# Fitting an antibody Fv to a glutaredoxin domain-containing protein

The target was a glutaredoxin domain-containing protein from Lachnospiraceae: MKLIIYGTKTCKDCVDALEVLEQKNVRYLFLEFSDSIGNLKRFLKIRDTNPMFNPVKEKGGIGVPLFVFEDGTMTFELDDVLARIDAASE

The starting binder was an antibody Fv: VH: QVQLVQSGAEVKKPGASVKVSCKASGYISPLDLINWMRQAPGQGLEWMGWINLANSETTYADKFQGRVTFTLDTSISTAYMELSRLRSDDTAVYYCARTDPPKVPAIDYWGQGTLVTVSS VL: DVVMTQSPLSLPVTLGQPASISCRSSQSVQIGTDVNFLHWYLQKPGQSPQLLIYLGSDRFSGVPDRFSGSGSGTDFTLKISRVEAEDVGVYYCMQNLHSPYTFGQGTKLEIK

Computed backbone of the complex, before any changes:
Amino acid sequence: MKLIIYGTKTCKDCVDALEVLEQKNVRYLFLEFSDSIGNLKRFLKIRDTNPMFNPVKEKGGIGVPLFVFEDGTMTFELDDVLARIDAASE
Amino acid sequence: QVQLVQSGAEVKKPGASVKVSCKASGYISPLDLINWMRQAPGQGLEWMGWINLANSETTYADKFQGRVTFTLDTSISTAYMELSRLRSDDTAVYYCARTDPPKVPAIDYWGQGTLVTVSS
Amino acid sequence: DVVMTQSPLSLPVTLGQPASISCRSSQSVQIGTDVNFLHWYLQKPGQSPQLLIYLGSDRFSGVPDRFSGSGSGTDFTLKISRVEAEDVGVYYCMQNLHSPYTFGQGTKLEIK
Repeated sequence: MKLIIYGTKTCKDCVDALEVLEQKNVRYLFLEFSDSIGNLKRFLKIRDTNPMFNPVKEKGGIGVPLFVFEDGTMTFELDDVLARIDAASE
Repeated sequence: QVQLVQSGAEVKKPGASVKVSCKASGYISPLDLINWMRQAPGQGLEWMGWINLANSETTYADKFQGRVTFTLDTSISTAYMELSRLRSDDTAVYYCARTDPPKVPAIDYWGQGTLVTVSS
Repeated sequence: DVVMTQSPLSLPVTLGQPASISCRSSQSVQIGTDVNFLHWYLQKPGQSPQLLIYLGSDRFSGVPDRFSGSGSGTDFTLKISRVEAEDVGVYYCMQNLHSPYTFGQGTKLEIK
């Protein structure tokens, strides 16, 4: 399963999510904003156009960690990711 | 800096097996994958599969399923590729190469290659 | 299998001039917005391949900025703004979204 994660290592929720996923031996791609401007540009394209970010924008938040699944569906919730991992290992 | 050093060239007869080693040094993450590729003389690159260094999970390209086996000896940081029932069209340079999926999801560091020649 | 088609297959270039290599995949190699599992390699004569560009457009560590990648989905381009003698070799695109991972057939760059 391919898993893409947008965020930054200065975000505690991001770091906590990575630690949980590493404990479960989940392969992921972490698009860290400070590693490359390209990572931030990719994220901003999503944030600027996807209505899932409307509540985040209204509260002045960034919207990280953002999890993107191989089928292109997205979630802010680590629990959704873990549910997919559990379903795949059945 | 990651380095991958492969075993030396081999000459085999059709029907035999070959086992190529790939010793890793430098920083190796538990999430790292070791990929195996080959390149026939004057030809392009062909991916054979990978092995996960954390749990020995393998993926084989369908073309090689049933003939190739990837293994690890973690005590000496070495991956192995064994190809059985060799044919003359298995003559190629065989490469091991790493992927560090969290950071750079491409195959980034390559071994020097191992020439395997299959001839009667 | 995803077929990766490169063009041209042979690319003679005058030293100091630009070069451009096209790669087209038979299926999309993109997840979501602009995450393209398309990578570019250079194999210099007698050497192992080396990574140049990953995720369509990101330069790998130590790669000169005269190399750039662009494109999305199924259509990708590698550009060299000014070709140098050390750029001689065979260039490959590769996708690793779909199993099996597949390479383009290669583009041989030579100085004419």

The site centred on the target's Y28–L31 strand and the loop before it, which carried N25 and R27. In the starting design, the heavy chain met this stretch and the target's helical E22. The light chain reached target K2, I4, L29 and E70, as well as a helix bearing R42 and K45. Residues are numbered sequentially along each chain, not by an antibody convention.

All structures and binding effects described here were predicted by computation, and none was measured. In each round, a script made substitutions in the best design so far, called the template, and the variant was compared with it.

## The central strand and its flanks

In round 1, heavy-chain P102->G + light-chain L55->K was predicted to impair binding severely. In the template, heavy-chain P102 lay against target Y28 and formed a main-chain hydrogen bond with target F30, while light-chain L55 rested on target L29. The variant could not be placed reliably on the target. Glycine may have loosened CDR-H3, or lysine may have put a charge against a hydrophobic surface, but the two effects could not be separated. Neither substitution was kept.

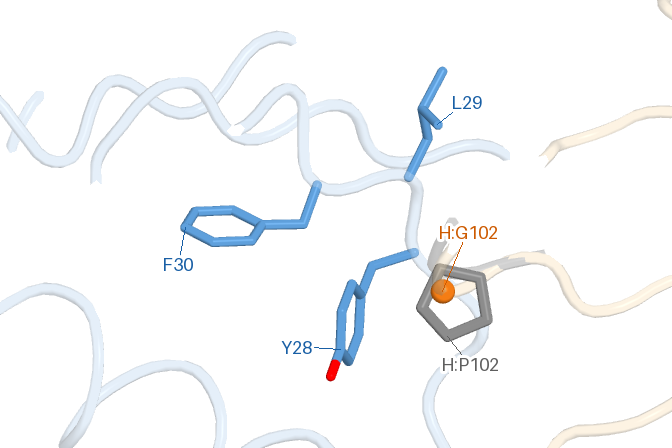
Heavy-chain P102->G is overlaid on the template's pose, with the old side chain in gray, the new residue in orange and target Y28, L29 and F30 in blue. In every panel, a dashed line is a polar contact in that particular model; the text goes by what most predictions agree on, which may be fewer bonds.

Round 2 introduced heavy-chain S29->H + heavy-chain P101->T + light-chain I31->F, which was expected to enhance affinity. Light-chain F31 retained the isoleucine's contacts with target K2, I4 and E70 and extended to V68 and F69, suggesting that a ring covered this patch more fully. Heavy-chain T101 settled against target R27, whereas the proline had only grazed Y28 and L29. Heavy-chain H29 just reached target E22. Although light-chain N96 lost a backbone hydrogen bond to target K2, all three substitutions entered the template, with the credit shared.

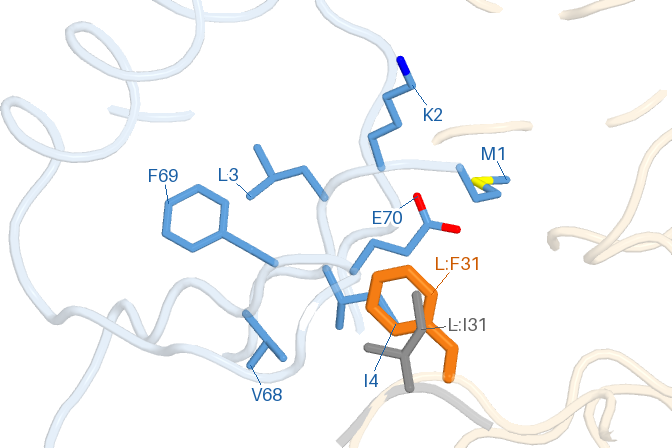
Light-chain I31->F is shown among target K2, I4, V68, F69 and E70.

The light-chain V35->W variant of round 3 was expected to be a much weaker binder. The valine had sat against target I4, and with tryptophan no dependable complex emerged. The likeliest inference was that the space held a small branched side chain but had no room for an indole. Valine stayed.

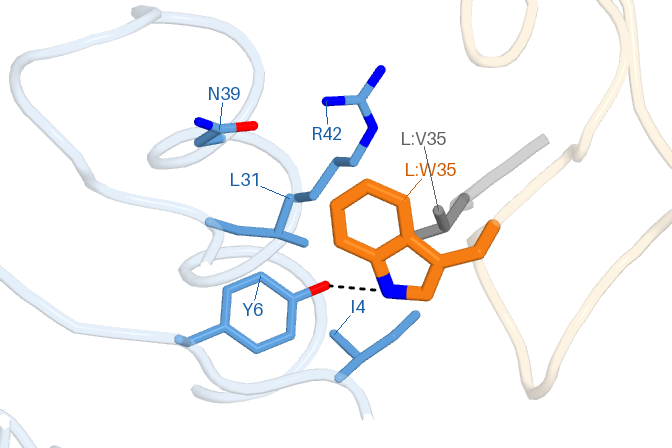
Light-chain V35->W is shown with target I4, Y6, L31, N39 and R42.

Heavy-chain P30->K + heavy-chain I107->F, in round 4, was predicted to improve binding. The proline had made no lasting contact, but K30 lay along target E22 and donated a hydrogen bond to its backbone. Next door, heavy-chain L31 gained contact with target N25, while light-chain L55 lost some packing against target R42. Heavy-chain residue 107 made no consistent contact before or after. The lysine's long reach thus offered the more visible explanation, although an indirect effect of F107 remained possible. Both were carried forward.

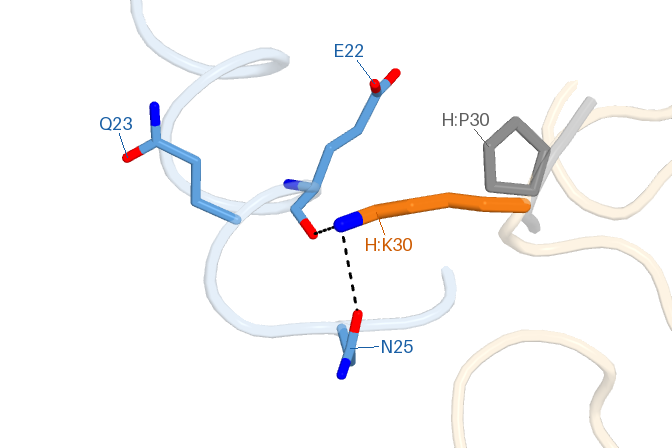
Heavy-chain P30->K is shown beside target E22, Q23 and N25.

Round 5 tested heavy-chain P102->N alone, and it was expected to reduce affinity. Asparagine preserved both the packing against target Y28 and the main-chain bond to F30, and even added a hydrogen bond to the Y28 backbone. Heavy-chain E57 and K103 also gained contacts, with target R27 and D35 respectively. The contacts therefore did not explain the loss. Proline, which was retained, may have helped by holding the loop in a shape ready to pair with the strand.

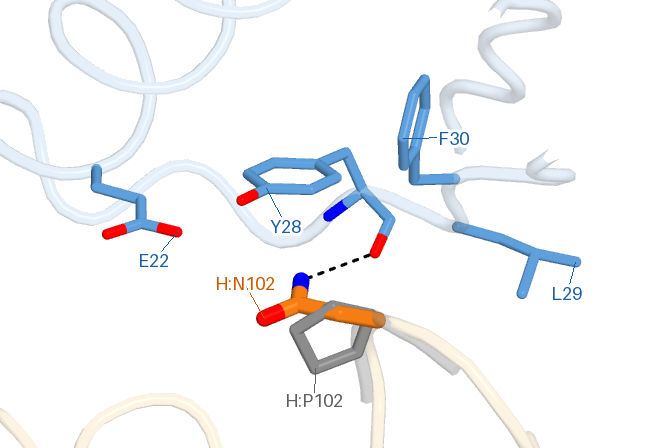
Heavy-chain P102->N is shown against target E22, Y28, L29 and F30.

## The edges of the site

In round 6, heavy-chain H29->N + heavy-chain L33->Y was predicted to impair binding. Y33 pressed more closely on target R27 than the leucine had. However, H29 had by now been both packed against and hydrogen-bonded to target E22, and N29 did neither. Heavy-chain K30 also let go of target E22, and heavy-chain L31 of target N25. This suggested that the CDR-H1 contacts depended on one another, though either substitution could have disturbed them. The pair was discarded.

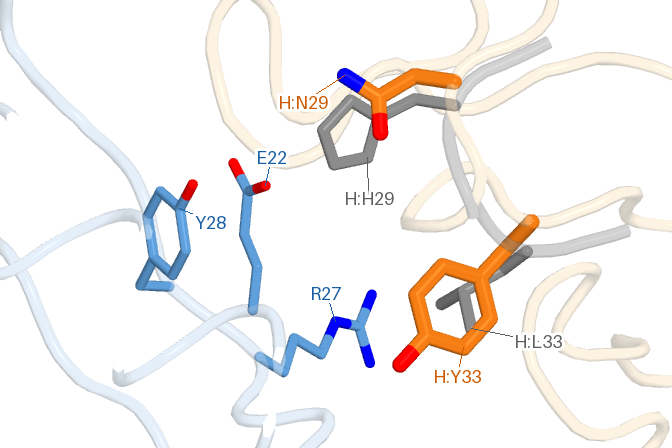
Heavy-chain H29->N + heavy-chain L33->Y is shown with target E22, R27 and Y28.

Heavy-chain N55->D, in round 7, left predicted affinity about the same. The asparagine had only brushed target N25, and the aspartate found no steady partner, so there was apparently little to lose or gain. The template was unchanged.

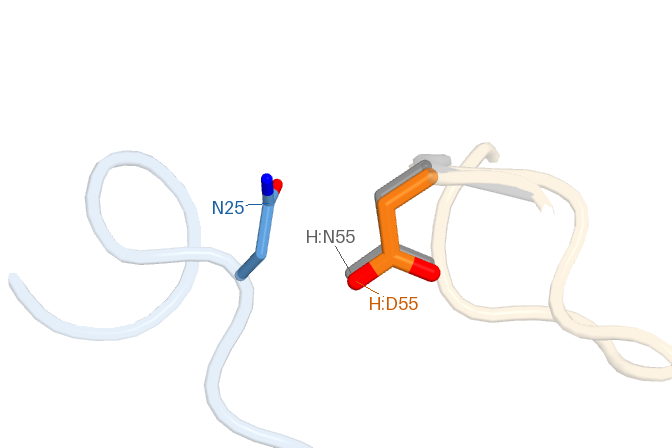
Heavy-chain N55->D is shown near target N25.

Round 8 made light-chain T33->V, which was expected to give a comparable binder. Threonine had skimmed target K45, I46 and M74, and replacing its hydroxyl with a methyl brought firmer contact with K45 and I46. Elsewhere, packing was lost between heavy-chain K30 and target E22 and between light-chain F37 and target I4, perhaps cancelling the gain. Threonine remained.

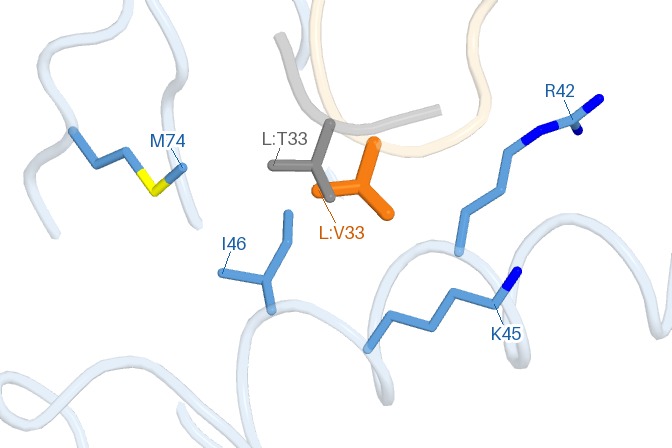
Light-chain T33->V is shown with target R42, K45, I46 and M74.

## The I4 patch and the R42 helix

Round 9 combined heavy-chain P102->I + light-chain F31->K + light-chain D58->N and was expected to reduce affinity sharply. Light-chain K31 formed a salt bridge with target E70 but gave up the ring's broad contact with K2, I4, V68 and F69. Light-chain N58 exchanged a salt bridge with target R42 for hydrogen bonds to S36, N39 and R42. Heavy-chain I102 kept the proline's contacts, although CDR-H1 lost packing against target E22, N25 and Y28. Reduced nonpolar burial, a missing charge pair and a freer loop were all plausible causes. None of the three was adopted.

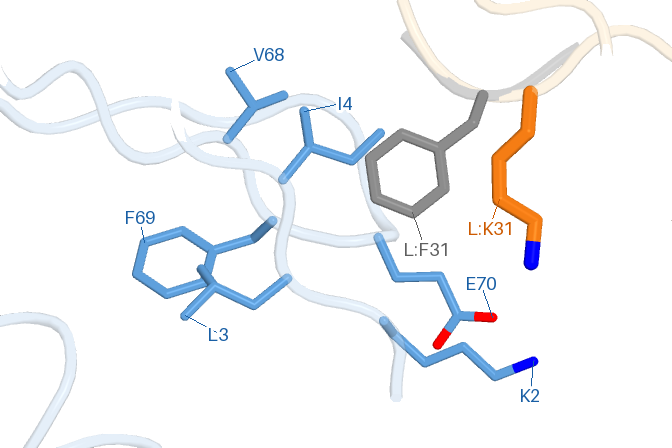
Light-chain F31->K is shown among target K2, I4, V68, F69 and E70.

In round 10, light-chain F31->V + light-chain D58->E + light-chain L97->W was predicted to leave binding essentially unchanged. The smaller V31 reached only target I4. W97, however, lay against target K2 and E70 and made a backbone hydrogen bond to K2, where leucine had simply rested on K2. E58 preserved the salt bridge with target R42 and added a hydrogen bond to S36. The tryptophan may have made up for the missing phenyl ring, but with no net gain the template stood.

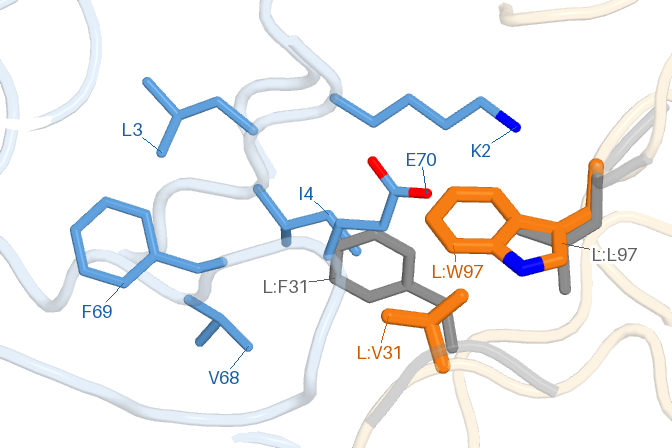
Light-chain F31->V + light-chain L97->W is shown with target K2, I4, V68, F69 and E70.

## The N25–R27 loop and the neighbouring strands

The heavy-chain N52->F variant of round 11 was expected to be a stronger binder. Asparagine had scarcely reached target R27, whereas phenylalanine lay against both N25 and R27. Heavy-chain A54 also gained contact with target N25, and heavy-chain E57 recovered the salt bridge with target R27 seen in the starting design. Amide and guanidinium groups are polar but have flat faces, which probably gave the ring a good surface to rest on. F52 joined the template.

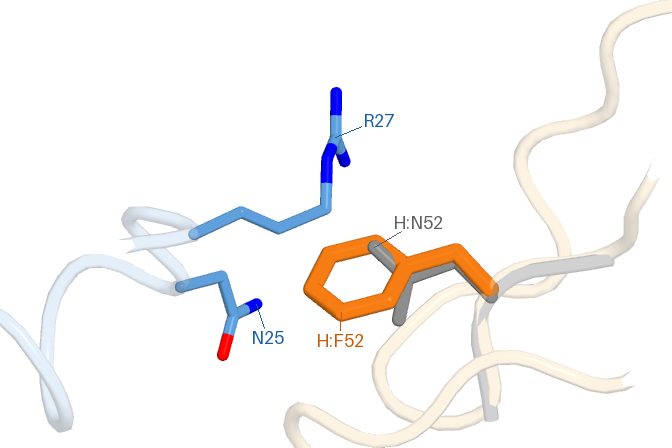
Heavy-chain N52->F is shown beside target N25 and R27.

Light-chain F37->Y + light-chain D58->N, in round 12, was predicted to impair binding greatly. In the template, F37 touched target I4 and D58 paired with target R42. The variant had no trustworthy bound arrangement and was dropped. This round alone could not distinguish the cost of adding a hydroxyl from that of removing a charge.

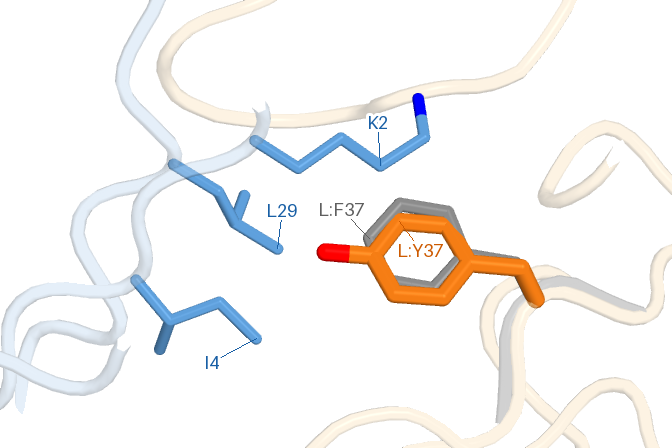
Light-chain F37->Y is overlaid on the template's pose near target K2, I4 and L29.

Round 13 brought heavy-chain K30->D + heavy-chain W50->Q + heavy-chain P102->V, which was expected to reduce affinity. D30 lost the lysine's hydrogen bonds to target E22 and N25, as might be anticipated for a short acidic side chain near a glutamate. Q50 made only glancing contact with target R27, which the tryptophan had covered. V102 kept the strand contacts but lacked proline's backbone constraint. A new salt bridge between heavy-chain K103 and target D35 apparently did not compensate, and the set was rejected with no single cause established.

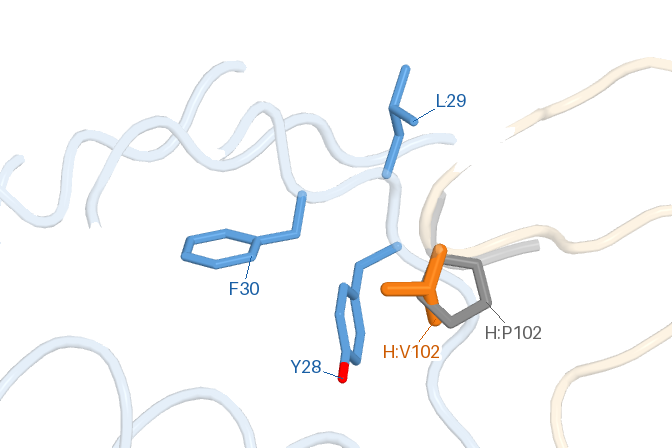
Heavy-chain P102->V is shown against target Y28, L29 and F30.

In round 14, heavy-chain L33->I + light-chain F37->Y made little difference to predicted binding. I33 sat more firmly against target R27 than leucine had, but heavy-chain W50 lost its packing there. Y37 only skimmed target K2, I4 and L29, and light-chain L55 slipped off target L29. Neither substitution was kept. Since tyrosine was tolerated here, suspicion for round 12 shifted to light-chain D58->N.

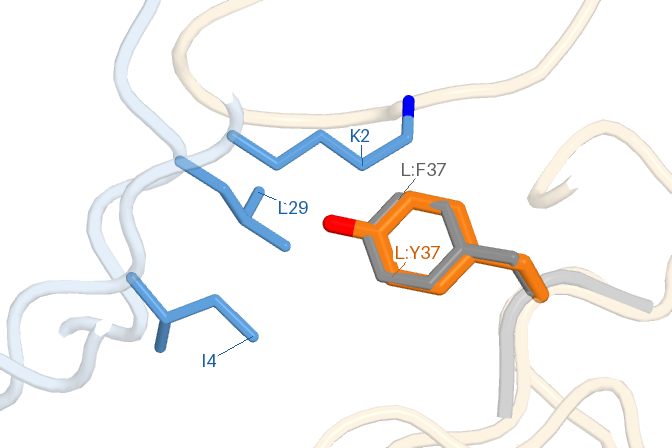
Light-chain F37->Y is shown with target K2, I4 and L29.

Round 15, heavy-chain F52->W + heavy-chain N55->L + light-chain L55->F, was expected to yield a weaker binder. Heavy-chain W52 kept the contacts with target N25 and R27, and the new heavy-chain leucine closed in on N25. Light-chain F55 spread from target L29 onto target L31 and R42. Yet heavy-chain W50 and A54 lost their hold on target R27 and N25 respectively. The bulkier residues may have displaced well-placed neighbours, and all three were set aside.

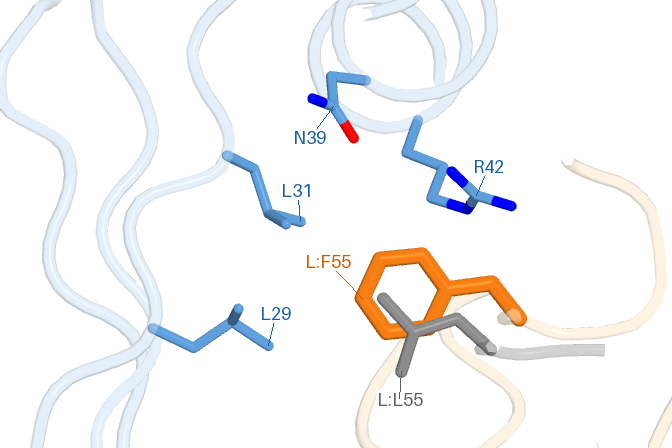
Light-chain L55->F is shown among target L29, L31, N39 and R42.

Heavy-chain A54->L + light-chain G32->K + light-chain F37->S, in round 16, was predicted to impair binding severely. In the template, A54 lay against target N25, G32 passed close to target E70 and G72, and F37 covered target I4. No reliable complex was obtained for the variant, which was discarded. Crowding at either small residue, or loss of the ring over I4, could have been responsible.

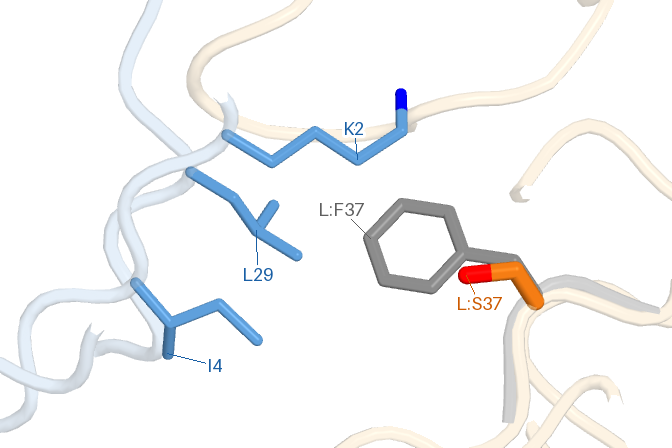
Light-chain F37->S is overlaid on the template's pose beside target K2, I4 and L29.

Round 17 tested light-chain F37->Y alone, and affinity was expected to stay about the same. The ring's contact moved from target I4 to K2, and light-chain L55 again lost contact with target L29. Phenylalanine was retained. This variant differed from that of round 12 only in keeping light-chain D58, so the large loss there could be traced to D58->N, at least alongside Y37. Removal of the salt bridge to target R42 was the probable reason, consistent with rounds 9 and 10.

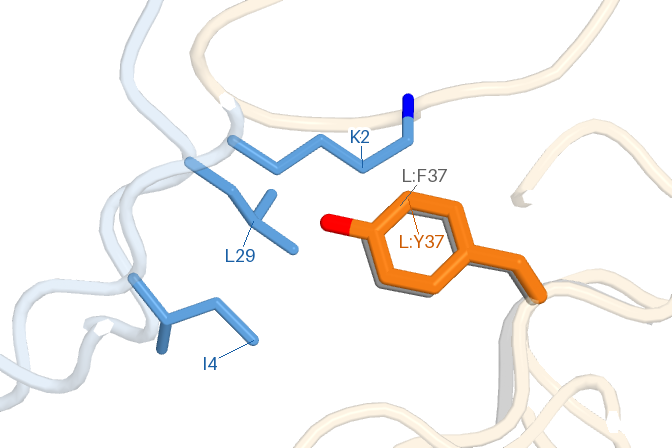
Light-chain F37->Y is shown next to target K2, I4 and L29.

## The interface as a whole

The best design overall was the template established in round 11: VH: QVQLVQSGAEVKKPGASVKVSCKASGYIHKLDLINWMRQAPGQGLEWMGWIFLANSETTYADKFQGRVTFTLDTSISTAYMELSRLRSDDTAVYYCARTDTPKVPAFDYWGQGTLVTVSS VL: DVVMTQSPLSLPVTLGQPASISCRSSQSVQFGTDVNFLHWYLQKPGQSPQLLIYLGSDRFSGVPDRFSGSGSGTDFTLKISRVEAEDVGVYYCMQNLHSPYTFGQGTKLEIK

It carried heavy-chain S29->H + P30->K + N52->F + P101->T + I107->F and light-chain I31->F. It was expected to be a much stronger binder than the starting design, and its interface was modelled with confidence.

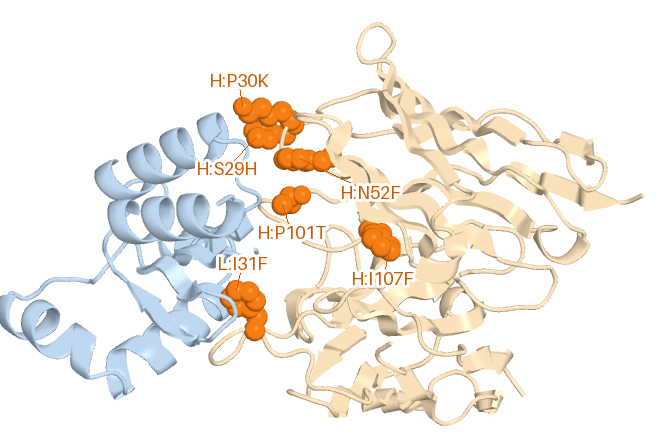
The whole final complex is shown with the target in pale blue, the binder in pale orange and the side chains that differ from the start as orange spheres.

At the centre of the site, the predictions favored proline at heavy-chain 102, packed against target Y28 and paired with the F30 backbone. Every variant lacking it fared worse, although only asparagine was tested alone. Around target N25 and R27 they favored aromatic faces, with the clearest evidence for heavy-chain F52, accompanied by heavy-chain W50, T101 and the acidic E57. Near target E22 they favored the hydrogen-bond donors H29 and K30 of the heavy chain, though neither was tested singly.

On the light chain, the predictions favored an acidic residue at 58 opposite target R42, and nonpolar cover for the target's I4 patch. That cover came from a ring at 31 (or possibly at 97 instead), a compact valine at 35, and phenylalanine at 37, where tyrosine was also tolerated.

The clearest things to avoid were bulk at light-chain 35, loss of the charge at light-chain 58 and replacement of heavy-chain P102. Extra contacts alone were a poor guide, since several variants gained them and were still predicted to bind more weakly.